The target was the calponin-homology (CH) domain of human plastin-3: LSPEELLLRWANFHLENSGWQKINNFSADIKDSKAYFHLLNQIAPKGQKEGEPRIDINMSGFNETDDLKRAESMLQQADKLGCRQFVTPADVVSGNPKLNLAFVANLFNKYP

The starting binder was an antibody Fv: VH: QVQLVQSGAEVKKPGASVKVSCKASGYTFGQFFLNWMRQAPGQGLEWMGWILPIISGATYADKFQGRVTFTLDTSISTAYMELSRLRSDDTAVYYCARLLEFSTDPAYWGQGTLVTVSS VL: DVVMTQSPLSLPVTLGQPASISCRSSQSLRDSLGINRLHWYLQKPGQSPQLLIYLASNRASGVPDRFSGSGSGTDFTLKISRVEAEDVGVYYCMQDAGNLDTFGQGTKLEIK

A model of the two together, with the target as the first chain:
Amino acid sequence: LSPEELLLRWANFHLENSGWQKINNFSADIKDSKAYFHLLNQIAPKGQKEGEPRIDINMSGFNETDDLKRAESMLQQADKLGCRQFVTPADVVSGNPKLNLAFVANLFNKYP
Amino acid sequence: QVQLVQSGAEVKKPGASVKVSCKASGYTFGQFFLNWMRQAPGQGLEWMGWILPIISGATYADKFQGRVTFTLDTSISTAYMELSRLRSDDTAVYYCARLLEFSTDPAYWGQGTLVTVSS
Amino acid sequence: DVVMTQSPLSLPVTLGQPASISCRSSQSLRDSLGINRLHWYLQKPGQSPQLLIYLASNRASGVPDRFSGSGSGTDFTLKISRVEAEDVGVYYCMQDAGNLDTFGQGTKLEIK
């Protein structure tokens, strides 16, 4: 039961609920940032409980045609969650497995 | 500034275990991988694995799989490496390090811990 | 595992002369964005290793400009334009392109 396997199960739970397709890794399958937009939107607090903040994820960058610009837009949304750490836009687009694993691990740690 | 301070030298008999500590300061402990390396006398550096503290998740080099365990005490920003079933060829200096993960990050190494395995 | 092979393993050099160390990887270290995840460390006698060159060609802070790195893909070179006494030690290449890091065997530089 590896950290990657646990995080894939968690991420895919959210991706399924968002209607997006499953991913099999945090390398090739996240290079276009699109799964990440869905994941961020799913985990962001919705302000439904008393005292819970509402953090709106702006999905407009999802349609950006340049991969690096789309990754930058996604990371700007992660920053709203306090989770812009571990990766640059280039690390996302290159599919760096170690750094993308750390990015997802931080999302899980903060928004389980 | 960033520091990684390791526990002192150890002498062990074959078949025993050793646990080396690595106390981090000067940075947010959870935000970086912590790597473990060793270096036998007169030999090169050998990577043993890493731990990512925010999930307590570890990856081990194949050679050490099944004999090494990385653990943490996040309350005191300390990592541990435990190597079991020691053999004489496990005699080495053991290092913890925050290696280069980002293109702009410096690398920081602990001072090393000599572990001697002898009968 | 990615195997890192250095040559020479022993490098006696006269003070003031150039030195060159080769590192070859069993797999390409170049990602889809052209970034080579290959680094050079120096371990001076009695010290922990210290970073010299990161991402094939970038000097770490405080490293003299007589050190330079080059190469791409599977073949990398560290050069010292004029060896000084303080350059004595063991030089290691290291890759972190995937989840498993590996070091070369080391090149021992000595003044003859």

The site ran from a target loop bearing Gln85 and Phe86, past helical Ala90, Val93 and Ser94, to a helix spanning Pro97 to Asn109. Target Lys98 lay against VH Phe33 and VH Trp50 and formed salt bridges with VH Glu101 and VL Asp101. Aliphatic side chains of CDR-H2 covered the helix from Ala102 onward.

Numbering is sequential along each chain, and residues without a VH or VL label belong to the target. All structures and changes in binding described here were computed, and none was measured in an experiment.

## Round 1: VH Q31N

This swap shortened VH Gln31 in CDR-H1, which lay against Gln85 and hydrogen-bonded to it. Predicted affinity decreased, and the starting design remained the parent. The asparagine rested on Phe86 instead, and several CDR-H2 contacts shifted. That wider rearrangement may have mattered more than the lost hydrogen bond.

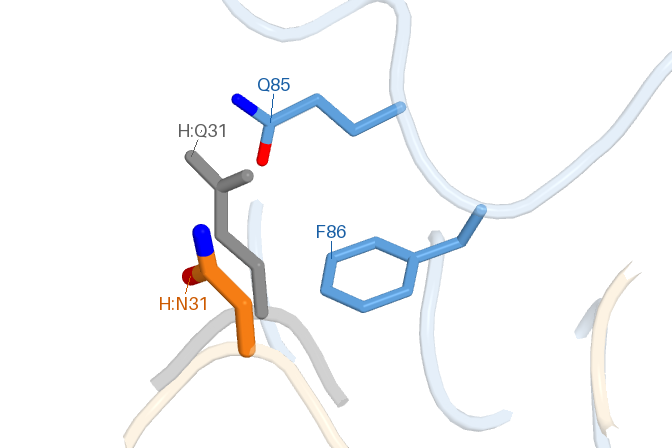
VH Q31N beside Gln85 and Phe86, with the old side chain gray, the new one orange and target residues blue. Here and below, any dashes link polar atoms that lie close in one sampled model; a bond that most other predictions lack is treated as absent in the text.

## Round 2: VH W50D and VL R37L

VH Trp50, which lay against Lys98, became aspartate, while VL Arg37, which grazed Asn96, became leucine. Predicted affinity decreased sharply, and both swaps were dropped. The complex could not be modelled reliably. Losing a large aromatic surface beside the lysine was a plausible cause, but the two effects could not be separated.

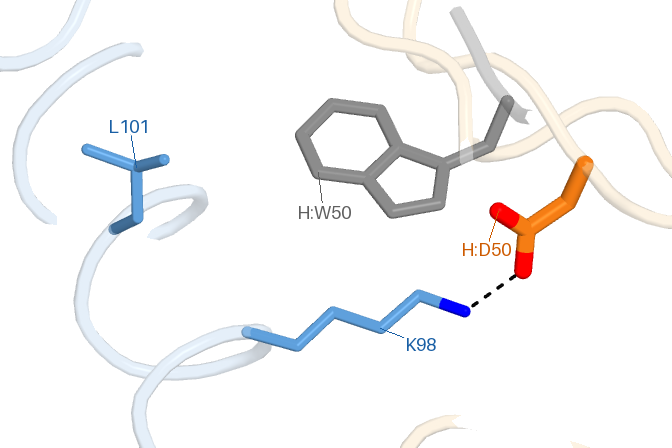
VH W50D with target Lys98 and Leu101.

## Round 3: VL S32G

Glycine replaced VL Ser32, a CDR-L1 residue in faint contact with Lys31, Val93 and Ser94. The result was a decrease in predicted affinity, so the serine stayed. No dependable pose emerged to explain it, although glycine may have made the loop too flexible.

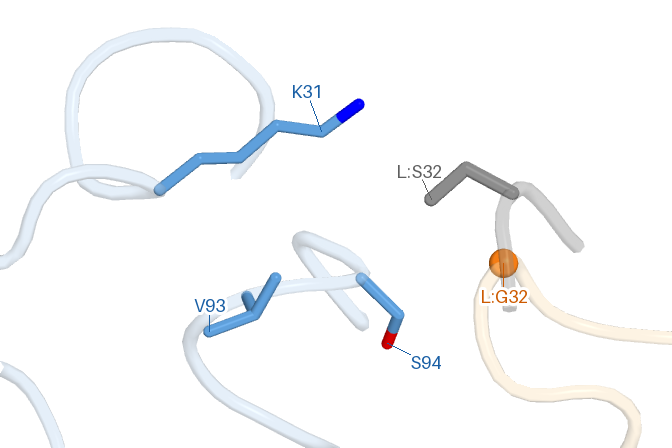
VL S32G near target Lys31, Val93 and Ser94.

## Round 4: VH F102Y

A hydroxyl was added to VH Phe102, the CDR-H3 ring resting on Phe86. Predicted affinity was essentially unchanged, and the parent was kept. Tyrosine still met Phe86 and also reached Leu99, suggesting that there was room for the hydroxyl but little use for it.

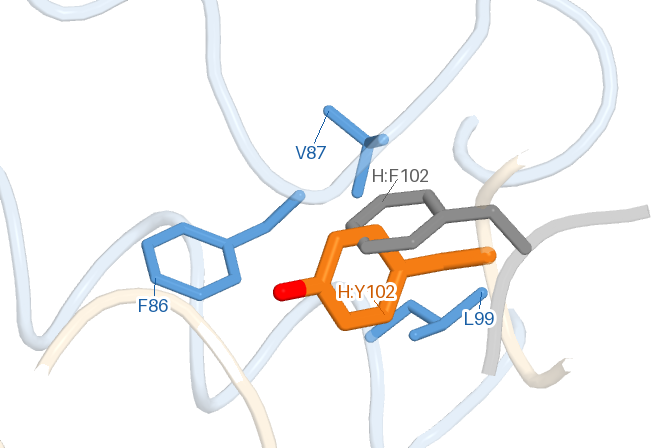
VH F102Y with target Phe86, Val87 and Leu99.

## Round 5: VH I55R and VH E101Y

Arginine replaced VH Ile55, which sat on Ala105. Tyrosine replaced VH Glu101, which touched Leu99 and paired with Lys98. Together they caused a large decrease in predicted affinity and were discarded. The resulting pose was uncertain. Either putting a long cation on a nonpolar patch or removing an acid from beside Lys98 could have been responsible.

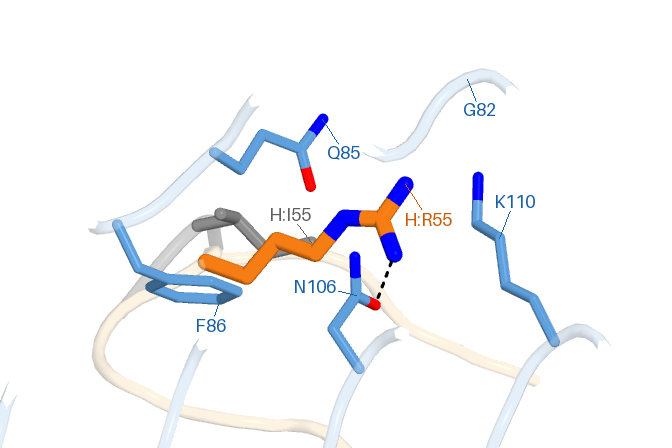
VH I55R, with the old binder overlaid on the new pose, and target Gly82, Gln85, Phe86, Asn106 and Lys110.

## Round 6: VH G30T and VL N99L

VH Gly30, just within reach of Phe86, became threonine. VL Asn99 in CDR-L3, which only brushed Pro97 and Lys98, became leucine. Predicted affinity increased greatly, and this design became the parent.

The leucine settled against Pro97 and Lys98, whereas the threonine still hardly met Phe86. A proline ring and the hydrocarbon stem of a lysine offer nonpolar surface that suits leucine. This made VL N99L the likelier contributor, though neither swap was tested alone.

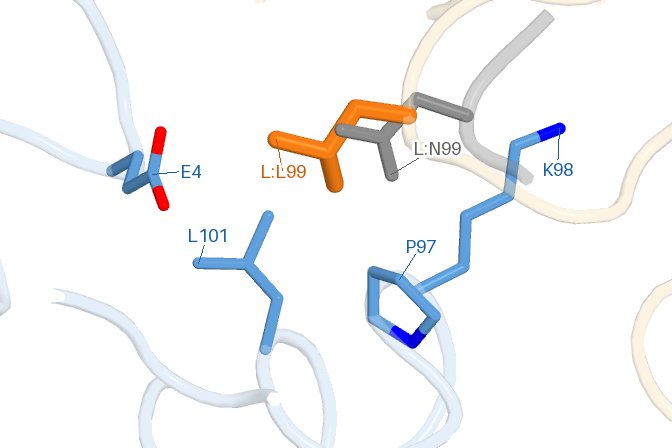
VL N99L among target Glu4, Pro97, Lys98 and Leu101.

## Round 7: VH F33Q

VH Phe33 in CDR-H1, which spanned Lys98 and Ala102, was changed to glutamine. A steep decrease in predicted affinity followed, and the ring was retained. Glutamine reached Lys98 but not Ala102, and VH Glu101 lost its salt bridge. The aromatic face probably covered this part of the helix in a way that a flexible amide could not.

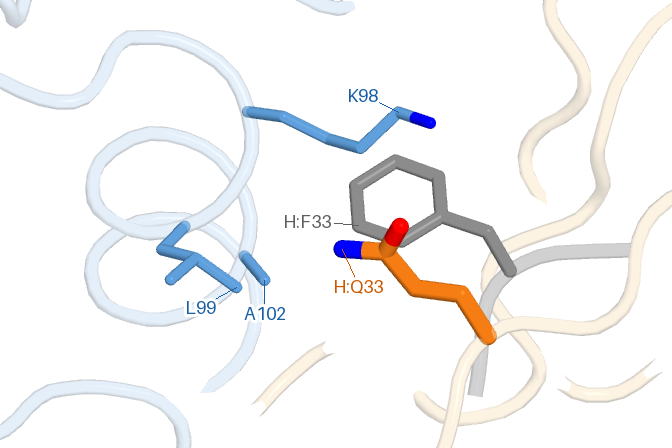
VH F33Q with target Lys98, Leu99 and Ala102.

## Round 8: VL L99E

Glutamate took the place of VL Leu99, which rested on Pro97 and Lys98. Predicted affinity decreased greatly, leaving the parent in place. The acid kept the Pro97 contact but came close to Glu4, and the bridge from VH Glu101 to Lys98 disappeared. Charge repulsion likely added to the cost of poorer nonpolar packing.

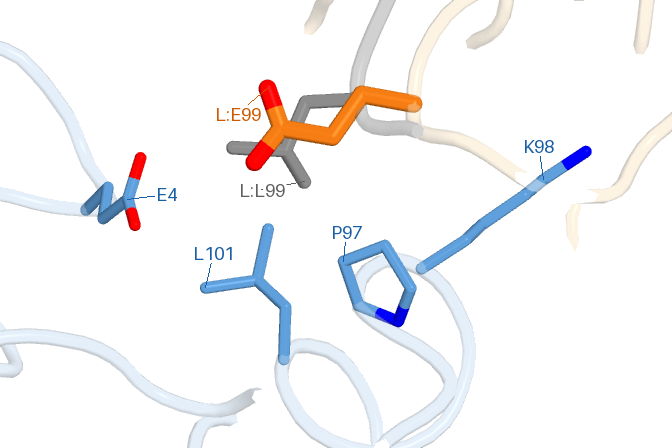
VL L99E with target Glu4, Pro97, Lys98 and Leu101.

## Round 9: VL L33E

In CDR-L1, VL Leu33, then touching Ala90 and Ser94, became glutamate. Predicted affinity held about level, and the swap was not adopted. The glutamate lay along Val93 and Ser94, while VL Asp31 gained a hydrogen bond to Ser94. This position apparently did not need a hydrophobic side chain.

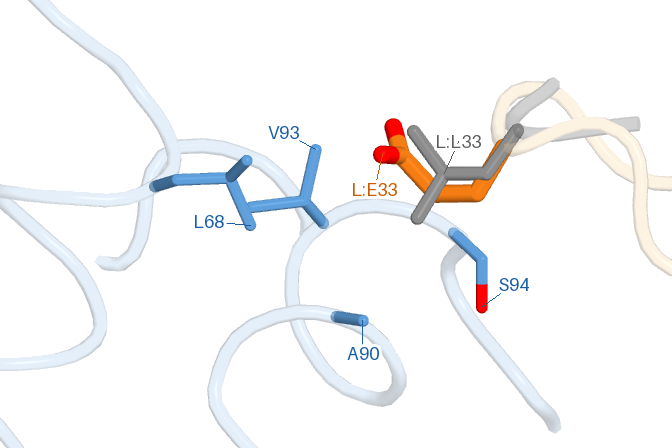
VL L33E near target Leu68, Ala90, Val93 and Ser94.

## Round 10: VL L99K

VL Leu99, still against Pro97 and Lys98, was swapped for lysine. The decrease in predicted affinity was large, so leucine stayed. The lysine formed a salt bridge with Glu4 but gave up both of leucine's packing partners. An ion pair seemed a poor substitute for covering that nonpolar surface.

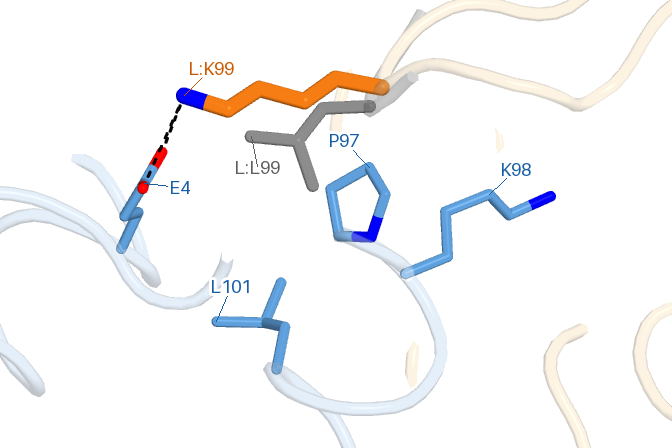
VL L99K with target Glu4, Pro97, Lys98 and Leu101.

## Round 11: VL L33D

Aspartate replaced VL Leu33 where it met Ala90 and Ser94. Predicted affinity increased slightly, and the swap was carried forward. The aspartate only skimmed those two residues, while VH Gln31 gained contact with Phe86. A short polar group may have suited this edge of the site, but the contacts did not clearly explain the gain.

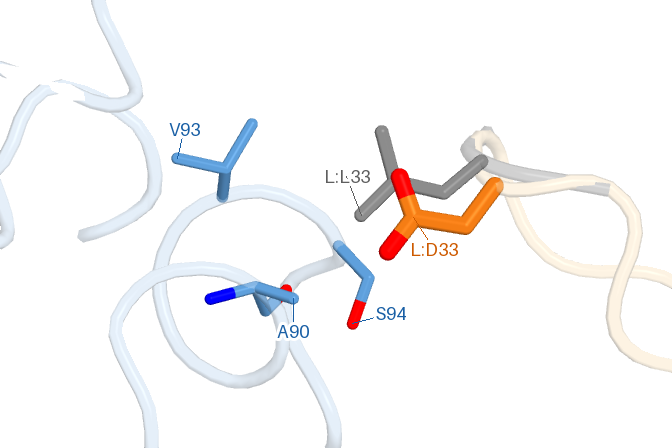
VL L33D beside target Ala90, Val93 and Ser94.

## Round 12: VH I55Y

Tyrosine was placed at VH Ile55, which in this parent touched Pro3, Leu7 and Ala105. Predicted affinity decreased steeply, and isoleucine was kept. The ring met the same three residues, but VL Leu99 lost contact with Lys98 and VH Gln31 with Phe86. The extra bulk may have displaced the binder enough to disturb distant packing.

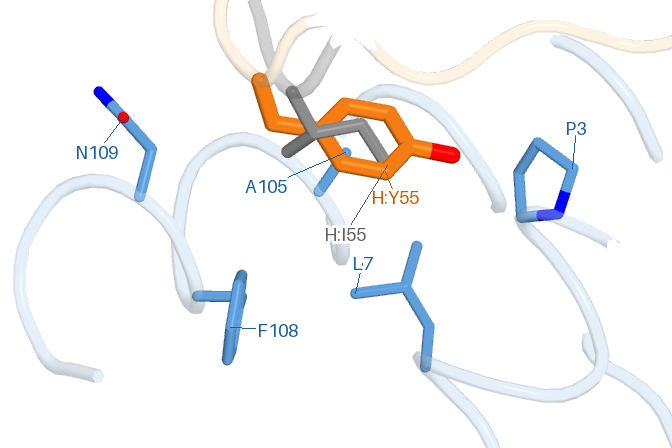
VH I55Y with target Pro3, Leu7, Ala105, Phe108 and Asn109.

## Round 13: VH Q31G

This swap removed the side chain of VH Gln31, by then resting on Phe86. It made little difference to predicted affinity, and the parent stood. Glycine scarcely reached Phe86, while VL Ser32 gained a hydrogen bond to Lys31 and VL Asp33 closed on Ser94. The glutamine looked dispensable here, although the CDR-L1 gains could have masked a cost.

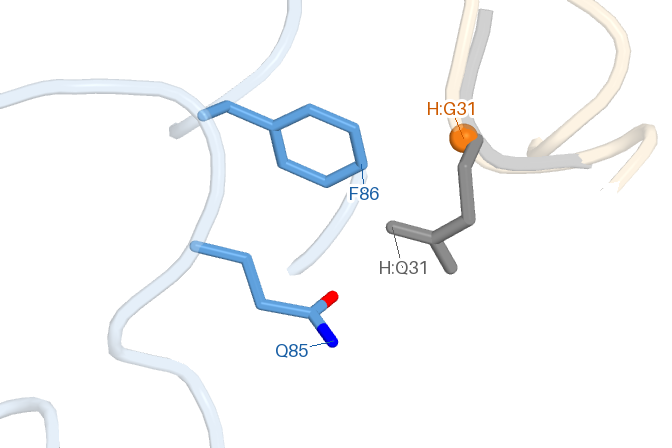
VH Q31G beside target Gln85 and Phe86.

## Round 14: VL L99G

VL Leu99, in contact with Glu4, Pro97 and Lys98, was cut back to glycine. Predicted affinity showed a large decrease, and the swap was rejected. Only marginal contact with Pro97 and Lys98 remained. Since no charge was introduced, the result suggested that leucine's packing itself mattered, though a looser loop may have contributed.

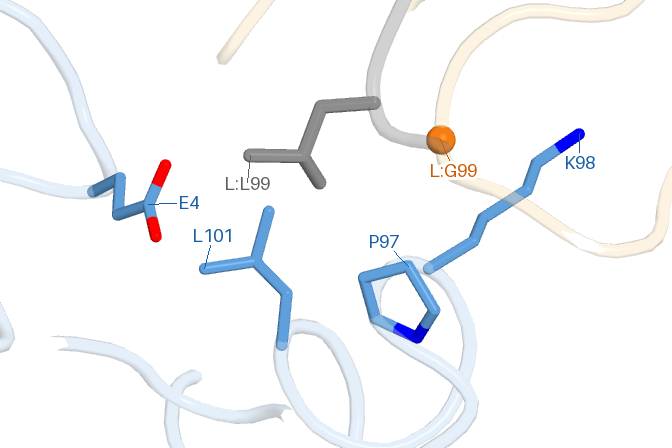
VL L99G with target Glu4, Pro97, Lys98 and Leu101.

## Round 15: VL D31H

Histidine replaced VL Asp31, which leaned on Ser94. With predicted affinity about the same, the parent was retained. The histidine met Asn96 instead, while VL Ser32 and VL Asp33 picked up contacts with Ser94. CDR-L1 appeared to have several comparable ways of meeting this surface.

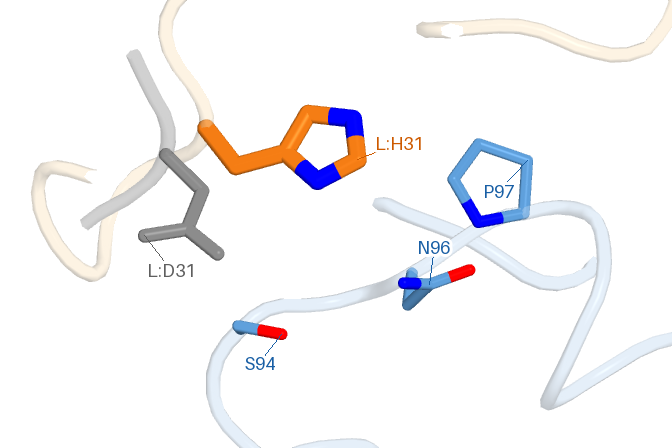
VL D31H near target Ser94, Asn96 and Pro97.

## Round 16: VH F102G

VH Phe102, whose ring lay on Phe86 and Leu99, became glycine. A slight increase in predicted affinity made this the new parent. Glycine only grazed Leu99, but neighboring VH Glu101 gained a backbone hydrogen bond to Asn96 while ceasing to pack against Lys98. Glycine may have let CDR-H3 settle differently, offsetting the loss of the ring.

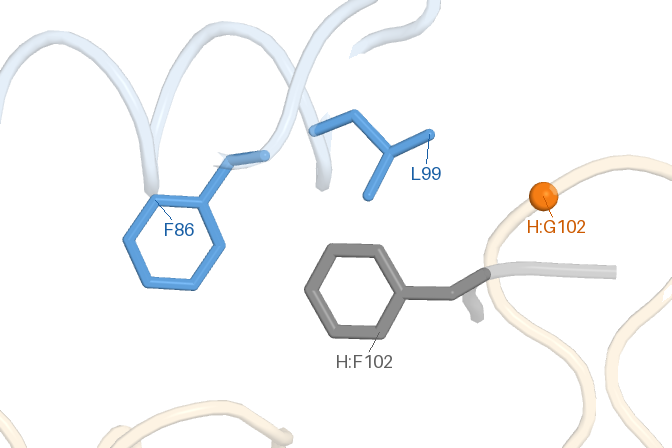
VH F102G with target Phe86 and Leu99.

## Round 17: VL L99Q

Glutamine, similar in size but polar, replaced VL Leu99 against Glu4, Pro97 and Lys98. Predicted affinity decreased, and leucine remained. The glutamine lay on Pro97 and hydrogen-bonded to its backbone but no longer packed against the other two. The new bond apparently did not repay the lost nonpolar contact.

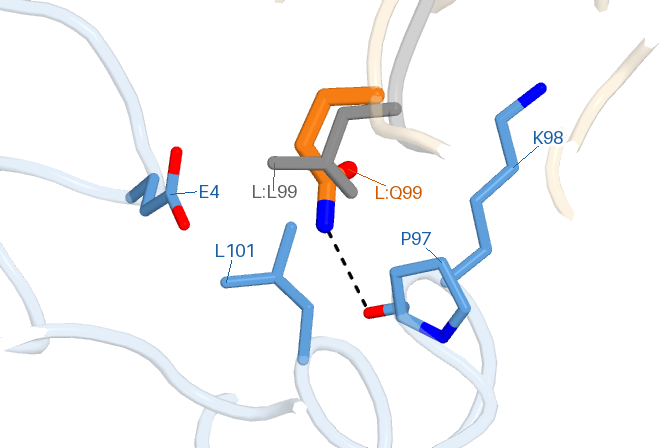
VL L99Q with target Glu4, Pro97, Lys98 and Leu101.

## Round 18: VL G98E

VL Gly98, at the fringe of Pro97 and Lys98, became glutamate. There was no appreciable change in predicted affinity, and the swap was left out. The acid stayed just as peripheral and formed no salt bridge with Lys98, which probably explained its small effect.

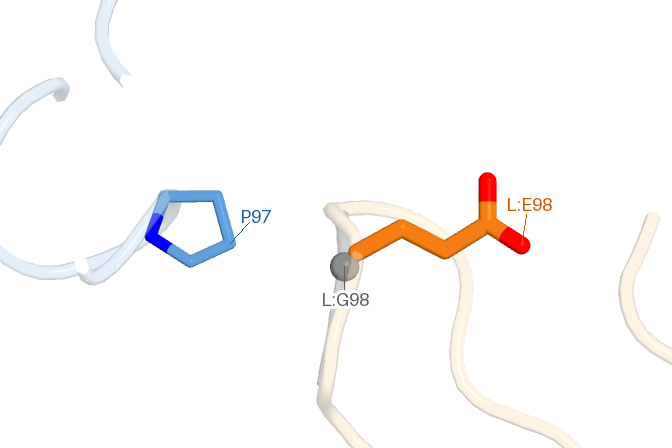
VL G98E beside target Pro97.

## The resulting design

The best design overall came from round 16 and carried VH G30T, VH F102G, VL L33D and VL N99L: VH: QVQLVQSGAEVKKPGASVKVSCKASGYTFTQFFLNWMRQAPGQGLEWMGWILPIISGATYADKFQGRVTFTLDTSISTAYMELSRLRSDDTAVYYCARLLEGSTDPAYWGQGTLVTVSS VL: DVVMTQSPLSLPVTLGQPASISCRSSQSLRDSDGINRLHWYLQKPGQSPQLLIYLASNRASGVPDRFSGSGSGTDFTLKISRVEAEDVGVYYCMQDAGLLDTFGQGTKLEIK

Its predicted affinity was far higher than that of the start, and its interface was modelled with confidence.

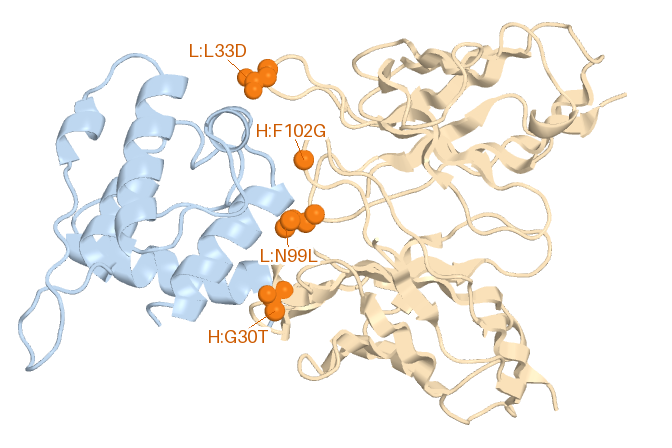
The whole final complex, with the target pale blue, the binder pale orange and side chains that differ from the start as orange spheres.

## What the predictions favored

The predictions favored nonpolar cover along the helix from Pro97 to Asn109. The clearest preference was for leucine at VL 99, against Glu4, Pro97 and Lys98, where glutamate, lysine, glycine and glutamine all lowered predicted affinity. An aromatic ring was preferred to an amide at VH 33, over Lys98 and Ala102, and compact isoleucine to tyrosine at VH 55, over Ala105.

VH Trp50 ended against Pro3 and Leu101, and VH Glu101 against Asn96 and Leu99, but each was changed only as part of a pair. VH Leu52 and VH Ile54 completed the cover, and VL Asp101 kept its salt bridge to Lys98, though none of these three was varied.

The margins were more permissive. Aspartate at VL 33 and glycine at VH 102 were mildly favored, and VL 31 and VL 98 tolerated the swaps tried. VH 31 accepted glycine, although asparagine there was disfavored, as was glycine at VL 32. Above all, the predictions argued against enlarging VH 55 or trading nonpolar contacts on the helix for polar ones, even when the trade brought a new salt bridge or hydrogen bond.